User: I'd like to understand the patch this nanobody covers on an EndoIII-related endonuclease from Bacillota, and what makes a binder suit it better. Numbering is sequential along each chain.
Target: MVLSNAFSKDAIAVDTHVFRVSNRIGLADSKDVLTTEKQLMEIIPKNLWSISHHLLIYHGRNLCTARKPKCDKCPVKEFCLYFKGRKI
Starting nanobody: DVQLVESGGGLVHPGGSLRLSCAASGRTSDIRTSGWFRQAPGKDREFVAAIYWLNGKTYYADSVQGRFTISRDNDKNSVYLQMNSLKPEDTAVYYCAAAYTYRNPRDPSNYDYWGRGTQVTVSS

Folding the sequences together gives this model.
Amino acid sequence: MVLSNAFSKDAIAVDTHVFRVSNRIGLADSKDVLTTEKQLMEIIPKNLWSISHHLLIYHGRNLCTARKPKCDKCPVKEFCLYFKGRKI
Amino acid sequence: DVQLVESGGGLVHPGGSLRLSCAASGRTSDIRTSGWFRQAPGKDREFVAAIYWLNGKTYYADSVQGRFTISRDNDKNSVYLQMNSLKPEDTAVYYCAAAYTYRNPRDPSNYDYWGRGTQVTVSS
Repeated sequence: MVLSNAFSKDAIAVDTHVFRVSNRIGLADSKDVLTTEKQLMEIIPKNLWSISHHLLIYHGRNLCTARKPKCDKCPVKEFCLYFKGRKI
Repeated sequence: DVQLVESGGGLVHPGGSLRLSCAASGRTSDIRTSGWFRQAPGKDREFVAAIYWLNGKTYYADSVQGRFTISRDNDKNSVYLQMNSLKPEDTAVYYCAAAYTYRNPRDPSNYDYWGRGTQVTVSS
């Protein structure tokens, strides 16, 4: 816990939800988790890494699901490359 | 889709300044990265500068660091390159480019749209 807190500020954990959501929206553009992590850390300010991780997980779990994402209810659909047909 | 039109090129003496503009039209909300590249006769196209639309982070080639400034205008869908302390070596056609990705902005293969270019000539 303490090491995680001290060193977790140096990375954004990328699980299956973070991976899917970030690549669909166009915050990342990669087929692997490590590259996705680096891309997110490049564009997201470090002080927002923890909250961004939790928001991406929540979004992926509840709206941007792997099957049948609820894009009609998605608050970021106008920004999302998946919704706009530029990503599969 | 997205169209990019450069302007502001011209002839200038060494040590002078120019400001290049790149106007974007079409589906501009898809743009994630804007960049400037240049190509001198007989040479490969080279990276000059880039800016991320999300956070405003900028990148510069070593040869222009401290002399050139990339910026953007939120209201006009435009990107600028302020070029100061110009040298004969800066003579080239300058291209505006835009990408859907935040991948390595120095790599021209990551850019999806390109302008036609504007000539910059620095000559004594």
What does the surface look like?

Reply: It is a mixed patch of helix and loop. Ile25, Ile43, Phe79 and Leu81 give it greasy spots, Glu42 and Asp29 supply negative charge, and Lys84 and Arg86 supply positive charge. In the starting design, CDR1 lies over the basic end, CDR2 over Glu42 and Ile43, and CDR3 reaches Asp29, Leu27, Ile43 and Arg86. Everything we discuss, poses and binding outcomes alike, comes from structure prediction; none of it has been measured.

User: Start with CDR1. I'm tempted to drop tryptophan in place of Ser29 from the panel. Would that mean missing a better binder?

Reply: No, drop it; predicted binding declines. Ser29 hydrogen-bonds to the target's Lys84. With tryptophan the model gives no pose firm enough to read, so the new contacts are unknown. A plausible reason is size: a large, mostly greasy ring system replaces a small polar side chain. The working design keeps Ser29.

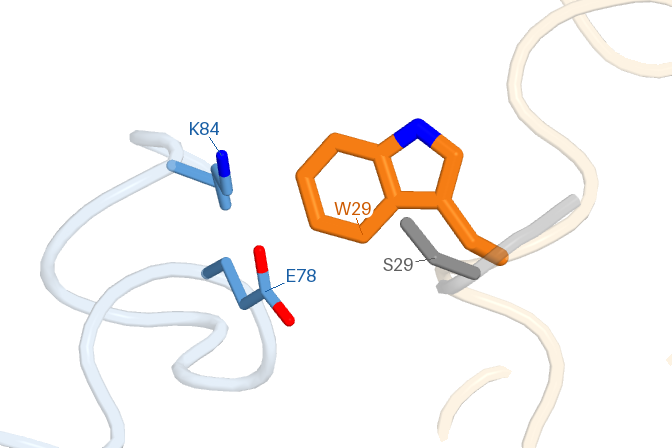
Serine (gray) and tryptophan (orange) at binder position 29, with the target's Glu78 and Lys84 in blue. Only one of the repeated predictions is pictured each time, with dashes for its possible hydrogen bonds; a bond that most other predictions lack is treated as absent in the text.

User: In CDR3, might the variant with tyrosine in place of Arg103 be expected to bind the target more poorly?

Reply: Yes, and by a large margin in the predictions. Arg103 packs against the target's Asp29 and forms a salt bridge with it. Tyrosine has no positive charge to offer that acid, which probably contributes to the loss, though the variant's own pose is too uncertain to show what replaces the contact. Arg103 stays.

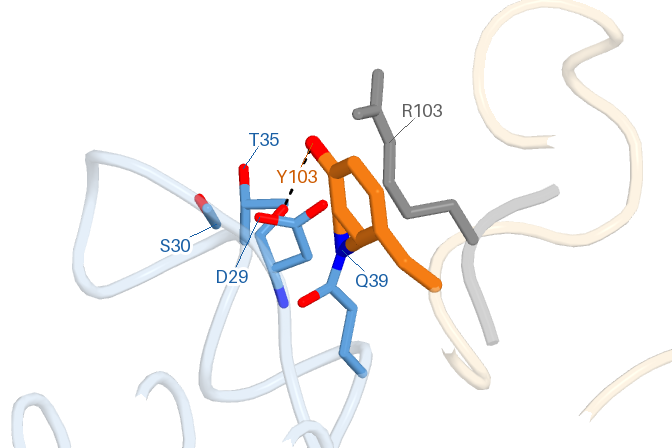
Tyrosine in place of Arg103, shown with the target's Asp29, Ser30, Thr35 and Gln39.

User: How should the design with lysine in place of Tyr52, in CDR2, be ranked against the working design in binding the target?

Reply: Far below it, by prediction. Tyr52 packs on both Glu42 and Ile43 of the target. Lysine might be expected to please Glu42, but it gives up the aromatic ring, and that may be what hurts beside Ile43. No reliable pose emerges for the variant, so this remains a guess. Tyr52 is retained.

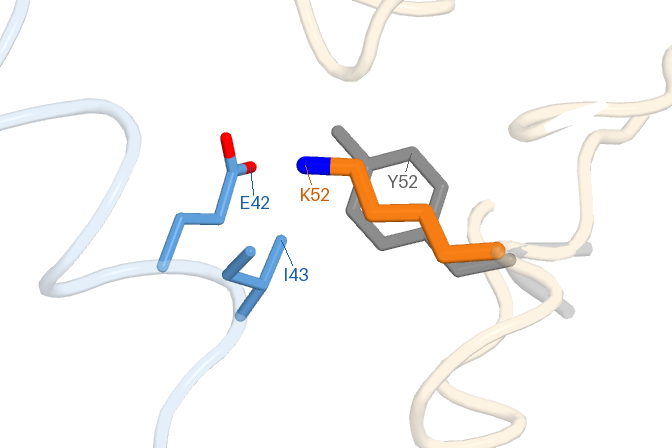
Lysine in place of Tyr52, near the target's Glu42 and Ile43.

User: Back in CDR1, does aspartate in place of Arg32 disrupt the binder's association with the target?

Reply: Yes, the predicted association is severely disrupted. The side chain of Arg32 hydrogen-bonds to the target's backbone at Ile25 and Phe79, and also packs on Leu81. Aspartate is much shorter and carries the opposite charge, so it probably cannot stand in for that long arm. The model is unsure how this variant would sit, and the working design is unchanged.

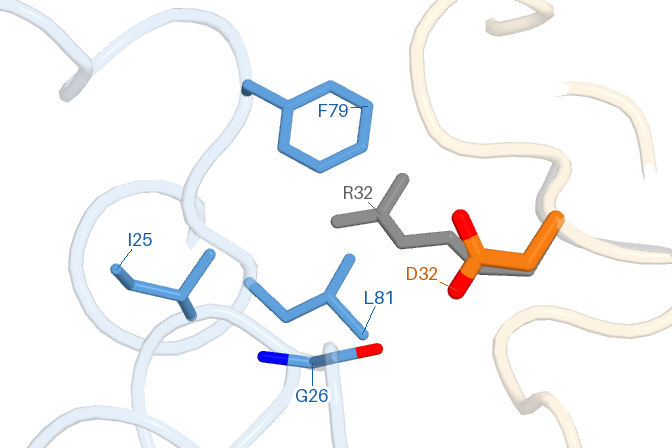
Aspartate in place of Arg32, laid onto the earlier design's pose, with the target's Ile25, Gly26, Phe79 and Leu81.

User: After tryptophan replaces Tyr59 in CDR2, does the binder bind the target more or less avidly?

Reply: Less avidly, according to the predictions. Tyr59 hydrogen-bonds to the target's Glu42. Tryptophan is still aromatic but bulkier, and the extra size may be hard to accommodate here. The computed pose is not dependable enough to say where the new ring goes. Tyr59 remains.

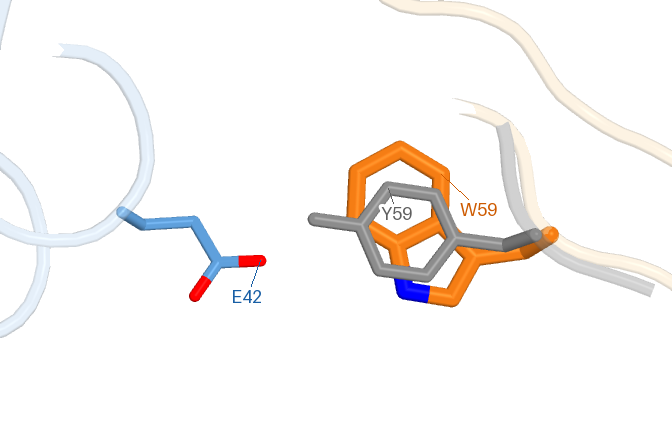
Tryptophan in place of Tyr59, beside the target's Glu42.

User: If we introduced isoleucine in place of Tyr102, in CDR3, should we expect the binder to improve?

Reply: Yes, a plain improvement is predicted. Tyr102 packs on the target's Leu27 and Ile43. Isoleucine keeps Ile43 and touches Ala28 and Gln39 instead of Leu27, while the binder's Lys57 also comes to pack on Glu42. A compact, greasy side chain seems to suit this spot better than a large ring with a polar hydroxyl. Ile102 is carried forward into the working design.

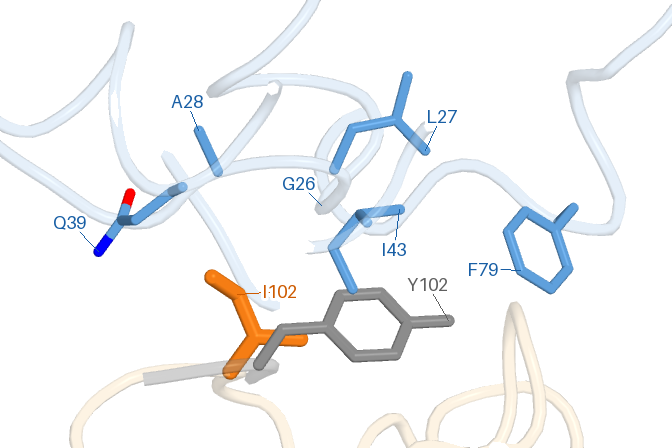
Isoleucine in place of Tyr102, among the target's Gly26, Leu27, Ala28, Gln39, Ile43 and Phe79.

User: Next door, I'm tempted to drop valine in place of Thr101. Would we miss a better binder?

Reply: No, leave it out; predicted binding falls sharply. In the working design, Thr101 hydrogen-bonds to the target's Asp29 and packs against it. Valine is nearly the same size but has no hydroxyl, so the missing polar group is the likeliest culprit. The variant's pose is too poorly defined to confirm that. Thr101 stays.

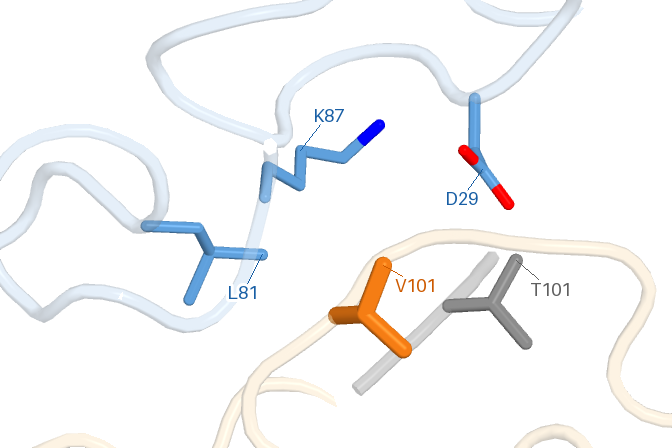
Valine in place of Thr101, with the target's Asp29, Leu81 and Lys87.

User: Might serine in place of Asn55, in CDR2, be expected to give poorer binding?

Reply: Yes, somewhat poorer binding is predicted. The side chain of Asn55 hydrogen-bonds to the target's backbone at Glu42 and Ile43, and packs on Ile43. Serine keeps the Ile43 contacts but loses the bond at Glu42. Nearby, the binder's Tyr52 gains a hydrogen bond to Glu42 while Lys57 loses its salt bridge to the same residue. Serine's shorter reach may explain the lost bond. Asn55 is kept.

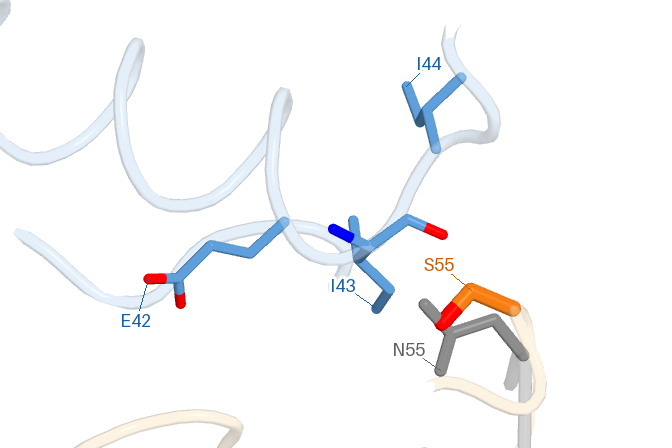
Serine in place of Asn55, near the target's Glu42, Ile43 and Ile44.

User: How would you rank phenylalanine in place of Tyr59 against the working design?

Reply: Level with it, by prediction. Phenylalanine is tyrosine without the hydroxyl, so the hydrogen bond to the target's Glu42 goes and only a glancing contact remains. That bond therefore appears to contribute little. It also fits the idea that tryptophan's problem here is bulk rather than the lost bond. With no gain to bank, Tyr59 stays.

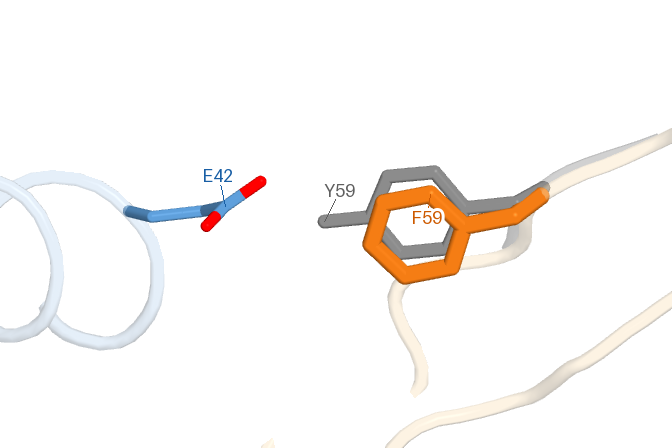
Phenylalanine in place of Tyr59, beside the target's Glu42.

User: Arg27 in CDR1 sits close to two basic target residues. Does glutamate in its place disrupt association?

Reply: Yes, the predicted association is weakened, despite the apparent logic of the swap. Arg27 lies near the like charges of Lys84 and Arg86, but its side chain also hydrogen-bonds to Lys84's backbone. Glutamate gains a salt bridge with Arg86 and loses that backbone bond. Meanwhile the binder's Asp1 loses its own salt bridge with Arg86, and Ile102 no longer packs on Ala28. The new charge pairing probably doesn't repay those losses. Arg27 remains.

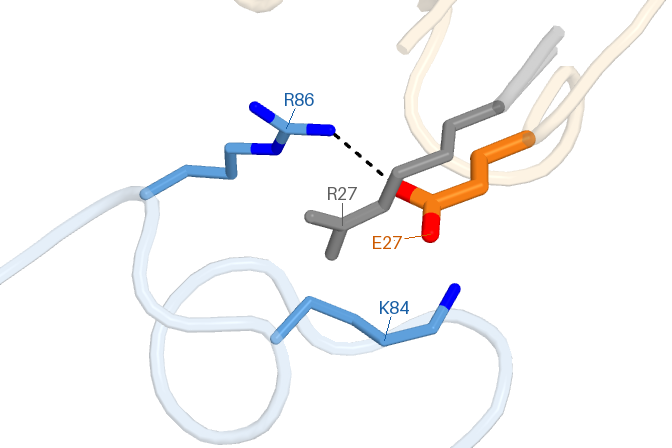
Glutamate in place of Arg27, with the target's Lys84 and Arg86.

User: After histidine replaces Arg103 in CDR3, is the binding more or less avid?

Reply: Less avid, the predictions suggest. Histidine still packs on the target's Asp29, but the salt bridge is gone. Histidine is mostly uncharged at neutral pH, so a weaker attraction to the acid is a reasonable explanation. In CDR1, Arg27 loses its hydrogen bond to Lys84's backbone and Asp30 stops packing on Lys84. The working design holds on to Arg103.

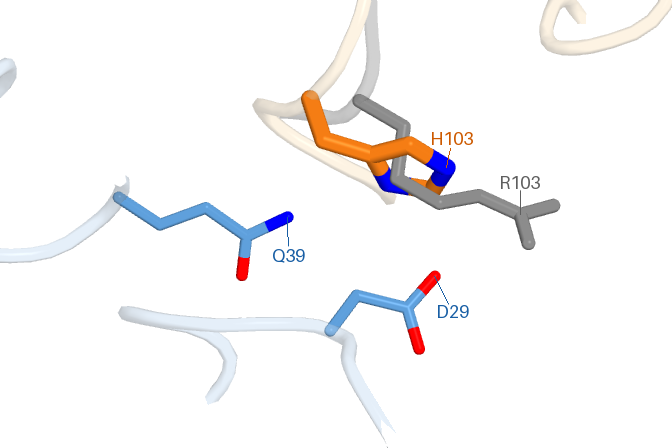
Histidine in place of Arg103, near the target's Asp29 and Gln39.

User: If we introduced leucine in place of Tyr52, should we expect an improvement?

Reply: No, expect a decline. Leucine is greasy, yet in the model it makes no lasting contact with the target, where Tyr52 packs on Glu42 and Ile43. The binder's Lys57 also loses its packing and salt bridge with Glu42, and Ile102 lets go of Ala28. Greasiness alone does not seem to replace the broad aromatic ring. Tyr52 stays in place.

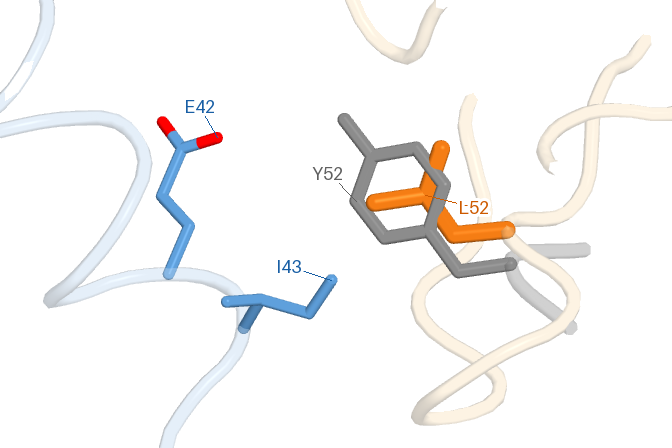
Leucine in place of Tyr52, with the target's Glu42 and Ile43.

User: And glycine in place of Arg103? I'm tempted to drop that one too. Would it cost us a better binder?

Reply: No, drop it; a large loss of binding is predicted. Glycine has no side chain to reach the target's Asp29, so both the packing and the salt bridge vanish, leaving a faint touch on Gln39. Ile102 picks up packing on Leu27, but Asp30 loses its packing on Lys84. Losing the whole charged arm probably matters more than the small gain. Arg103 is retained.

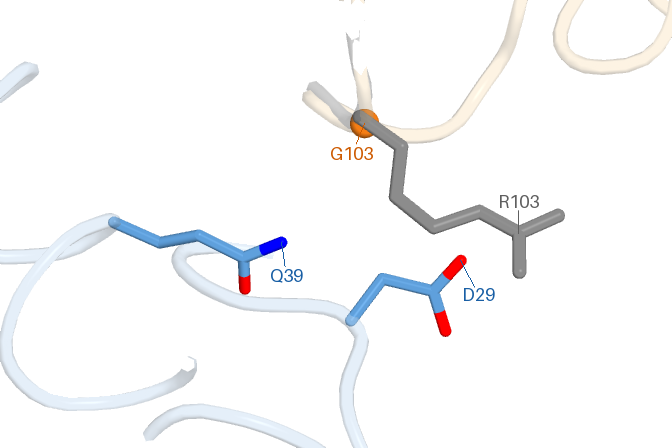
Glycine in place of Arg103, near the target's Asp29 and Gln39.

User: In CDR2, might alanine in place of Lys57 be expected to bind more poorly?

Reply: Yes, poorer binding is predicted. Lys57 packs on the target's Glu42 and forms a salt bridge with it; alanine makes no lasting contact at all. Arg27's close approach to the like charge of Lys84 also disappears, but that does not rescue the design. The simplest inference is that an unanswered acid at Glu42 is costly. Lys57 stays.

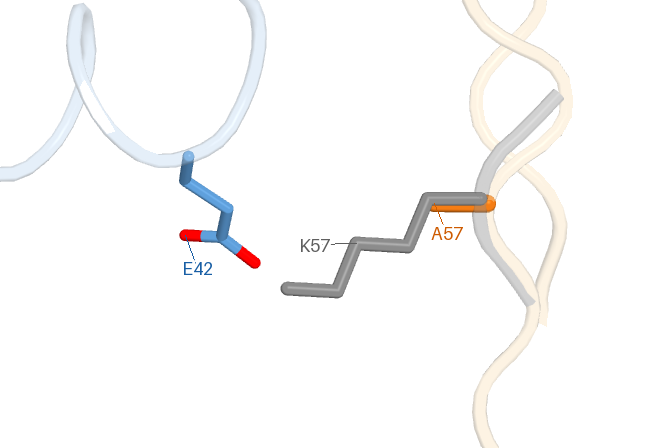
Alanine in place of Lys57, beside the target's Glu42.

User: Now that Ile102 is in place, how should lysine in place of Tyr52 be ranked against the working design?

Reply: Still below it, by prediction. This time the pose is readable: lysine forms a salt bridge with the target's Glu42, but the packing on Ile43 is lost. Lys57 already serves Glu42, so a second positive charge probably adds less than the ring takes away. Tyr52 keeps its place.

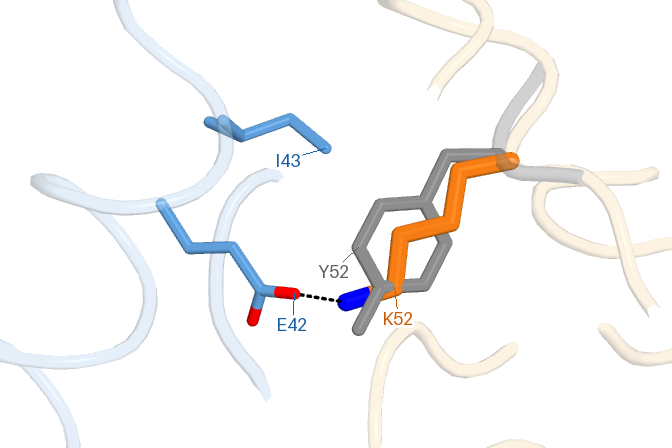
Lysine in place of Tyr52 in the design carrying Ile102, with the target's Glu42 and Ile43.

User: Does glutamine in place of Tyr113, late in CDR3, disrupt the association?

Reply: No, association is promoted, and strongly so in the predictions. The contacts don't really explain why. Tyr113 only grazes the target's Arg86 in the working design, and glutamine makes no steady contact. Elsewhere, Arg27 now packs on Lys84, and Ser29's side chain gains a hydrogen bond to the backbone of Glu78. Those shifts are modest beside the size of the gain. Gln113 joins Ile102 in the working design.

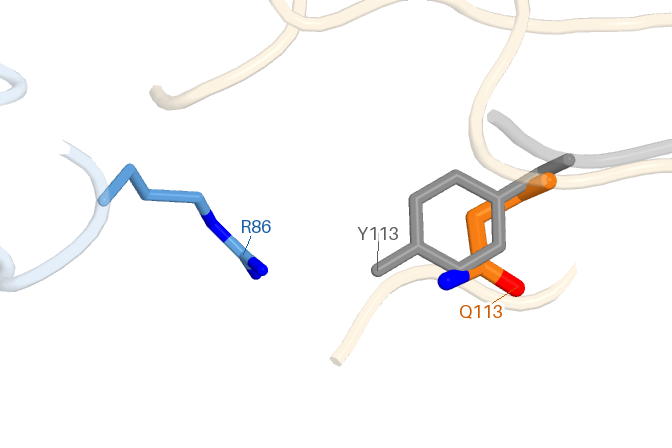
Glutamine in place of Tyr113, with the target's Arg86.

User: With arginine in place of Tyr100, also in CDR3, does the binder hold the target more or less avidly?

Reply: Much less avidly, by prediction. Tyr100 packs on the target's Arg86 and hydrogen-bonds to it. Arginine still packs there, but sets one positive charge against another, and repulsion is the likely reason for the drop. Asp1 also loses its salt bridge with Arg86, and Arg27 its hydrogen bond to Lys84's backbone. Tyr100 stays.

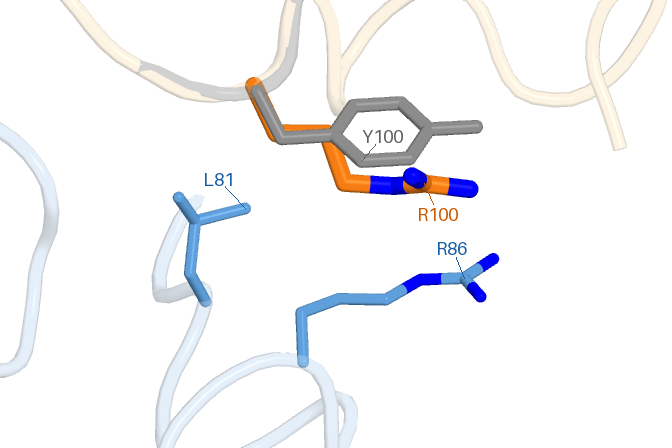
Arginine in place of Tyr100, near the target's Leu81 and Arg86.

User: If we introduced glutamate in place of Asp30, in CDR1, should the binder improve?

Reply: No, expect no meaningful change. Asp30 forms salt bridges with the target's Lys84 and Arg86 and packs on both, as well as on Leu81. Glutamate keeps all the packing and the Arg86 bridge, but loses the bridge to Lys84. Ser29's hydrogen bond to Lys84 and Arg27's packing there go too. Keeping the negative charge probably preserves most of what matters. Asp30 remains.

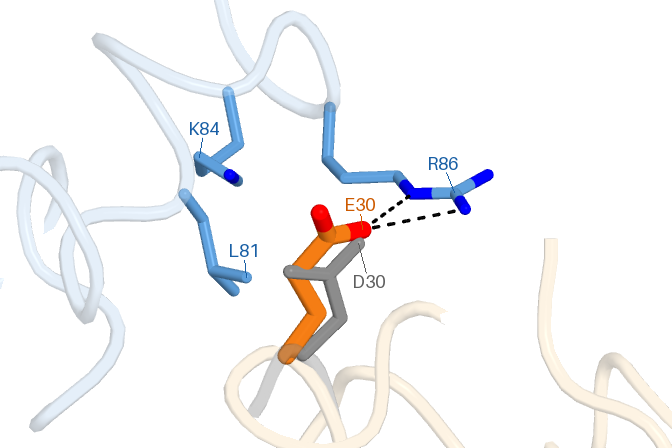
Glutamate in place of Asp30, with the target's Leu81, Lys84 and Arg86.

User: Which design comes out best overall, and what does this target want from a binder?

Reply: The best is the starting nanobody with two substitutions, isoleucine in place of Tyr102 and glutamine in place of Tyr113. It is predicted to bind far better than the start.
Final nanobody: DVQLVESGGGLVHPGGSLRLSCAASGRTSDIRTSGWFRQAPGKDREFVAAIYWLNGKTYYADSVQGRFTISRDNDKNSVYLQMNSLKPEDTAVYYCAAAYTIRNPRDPSNYDQWGRGTQVTVSS

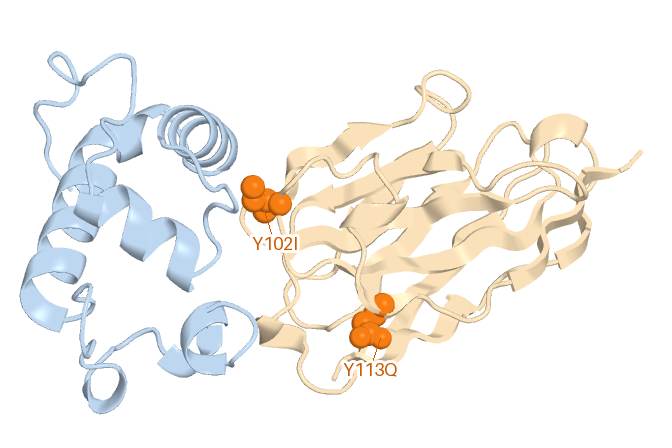
The whole complex, target in pale blue and binder in pale orange, with the side chains that differ from the start as orange spheres.

Reply: As for the lessons, the predictions favor matching each part of the patch with its own chemistry. At Asp29, they favor a long positive side chain at 103, since tyrosine, histidine and glycine all fall short of arginine, and a hydroxyl-bearing threonine at 101. Around Glu42 and Ile43, they favor the tyrosine ring at 52 over lysine or leucine, a positive charge at 57, and asparagine at 55. Position 59 accepts tyrosine or phenylalanine, but not the bulkier tryptophan.

At the basic end, an acid at 30 looks useful, whether aspartate or glutamate, while tyrosine at 100 is much preferred to arginine, which crowds Arg86 with like charge. Charge matching isn't the whole story, though: arginine at 27 outranks glutamate, apparently because of its bond to Lys84's backbone. Arginine at 32 also reaches backbone and should not be traded for a short acid, and serine at 29 is better left small.

Finally, a compact greasy residue at 102 is favored over tyrosine. Glutamine at 113 is favored strongly, but for reasons the contacts leave open, and it was tried only with Ile102 already present, so that lesson travels less safely to other binders.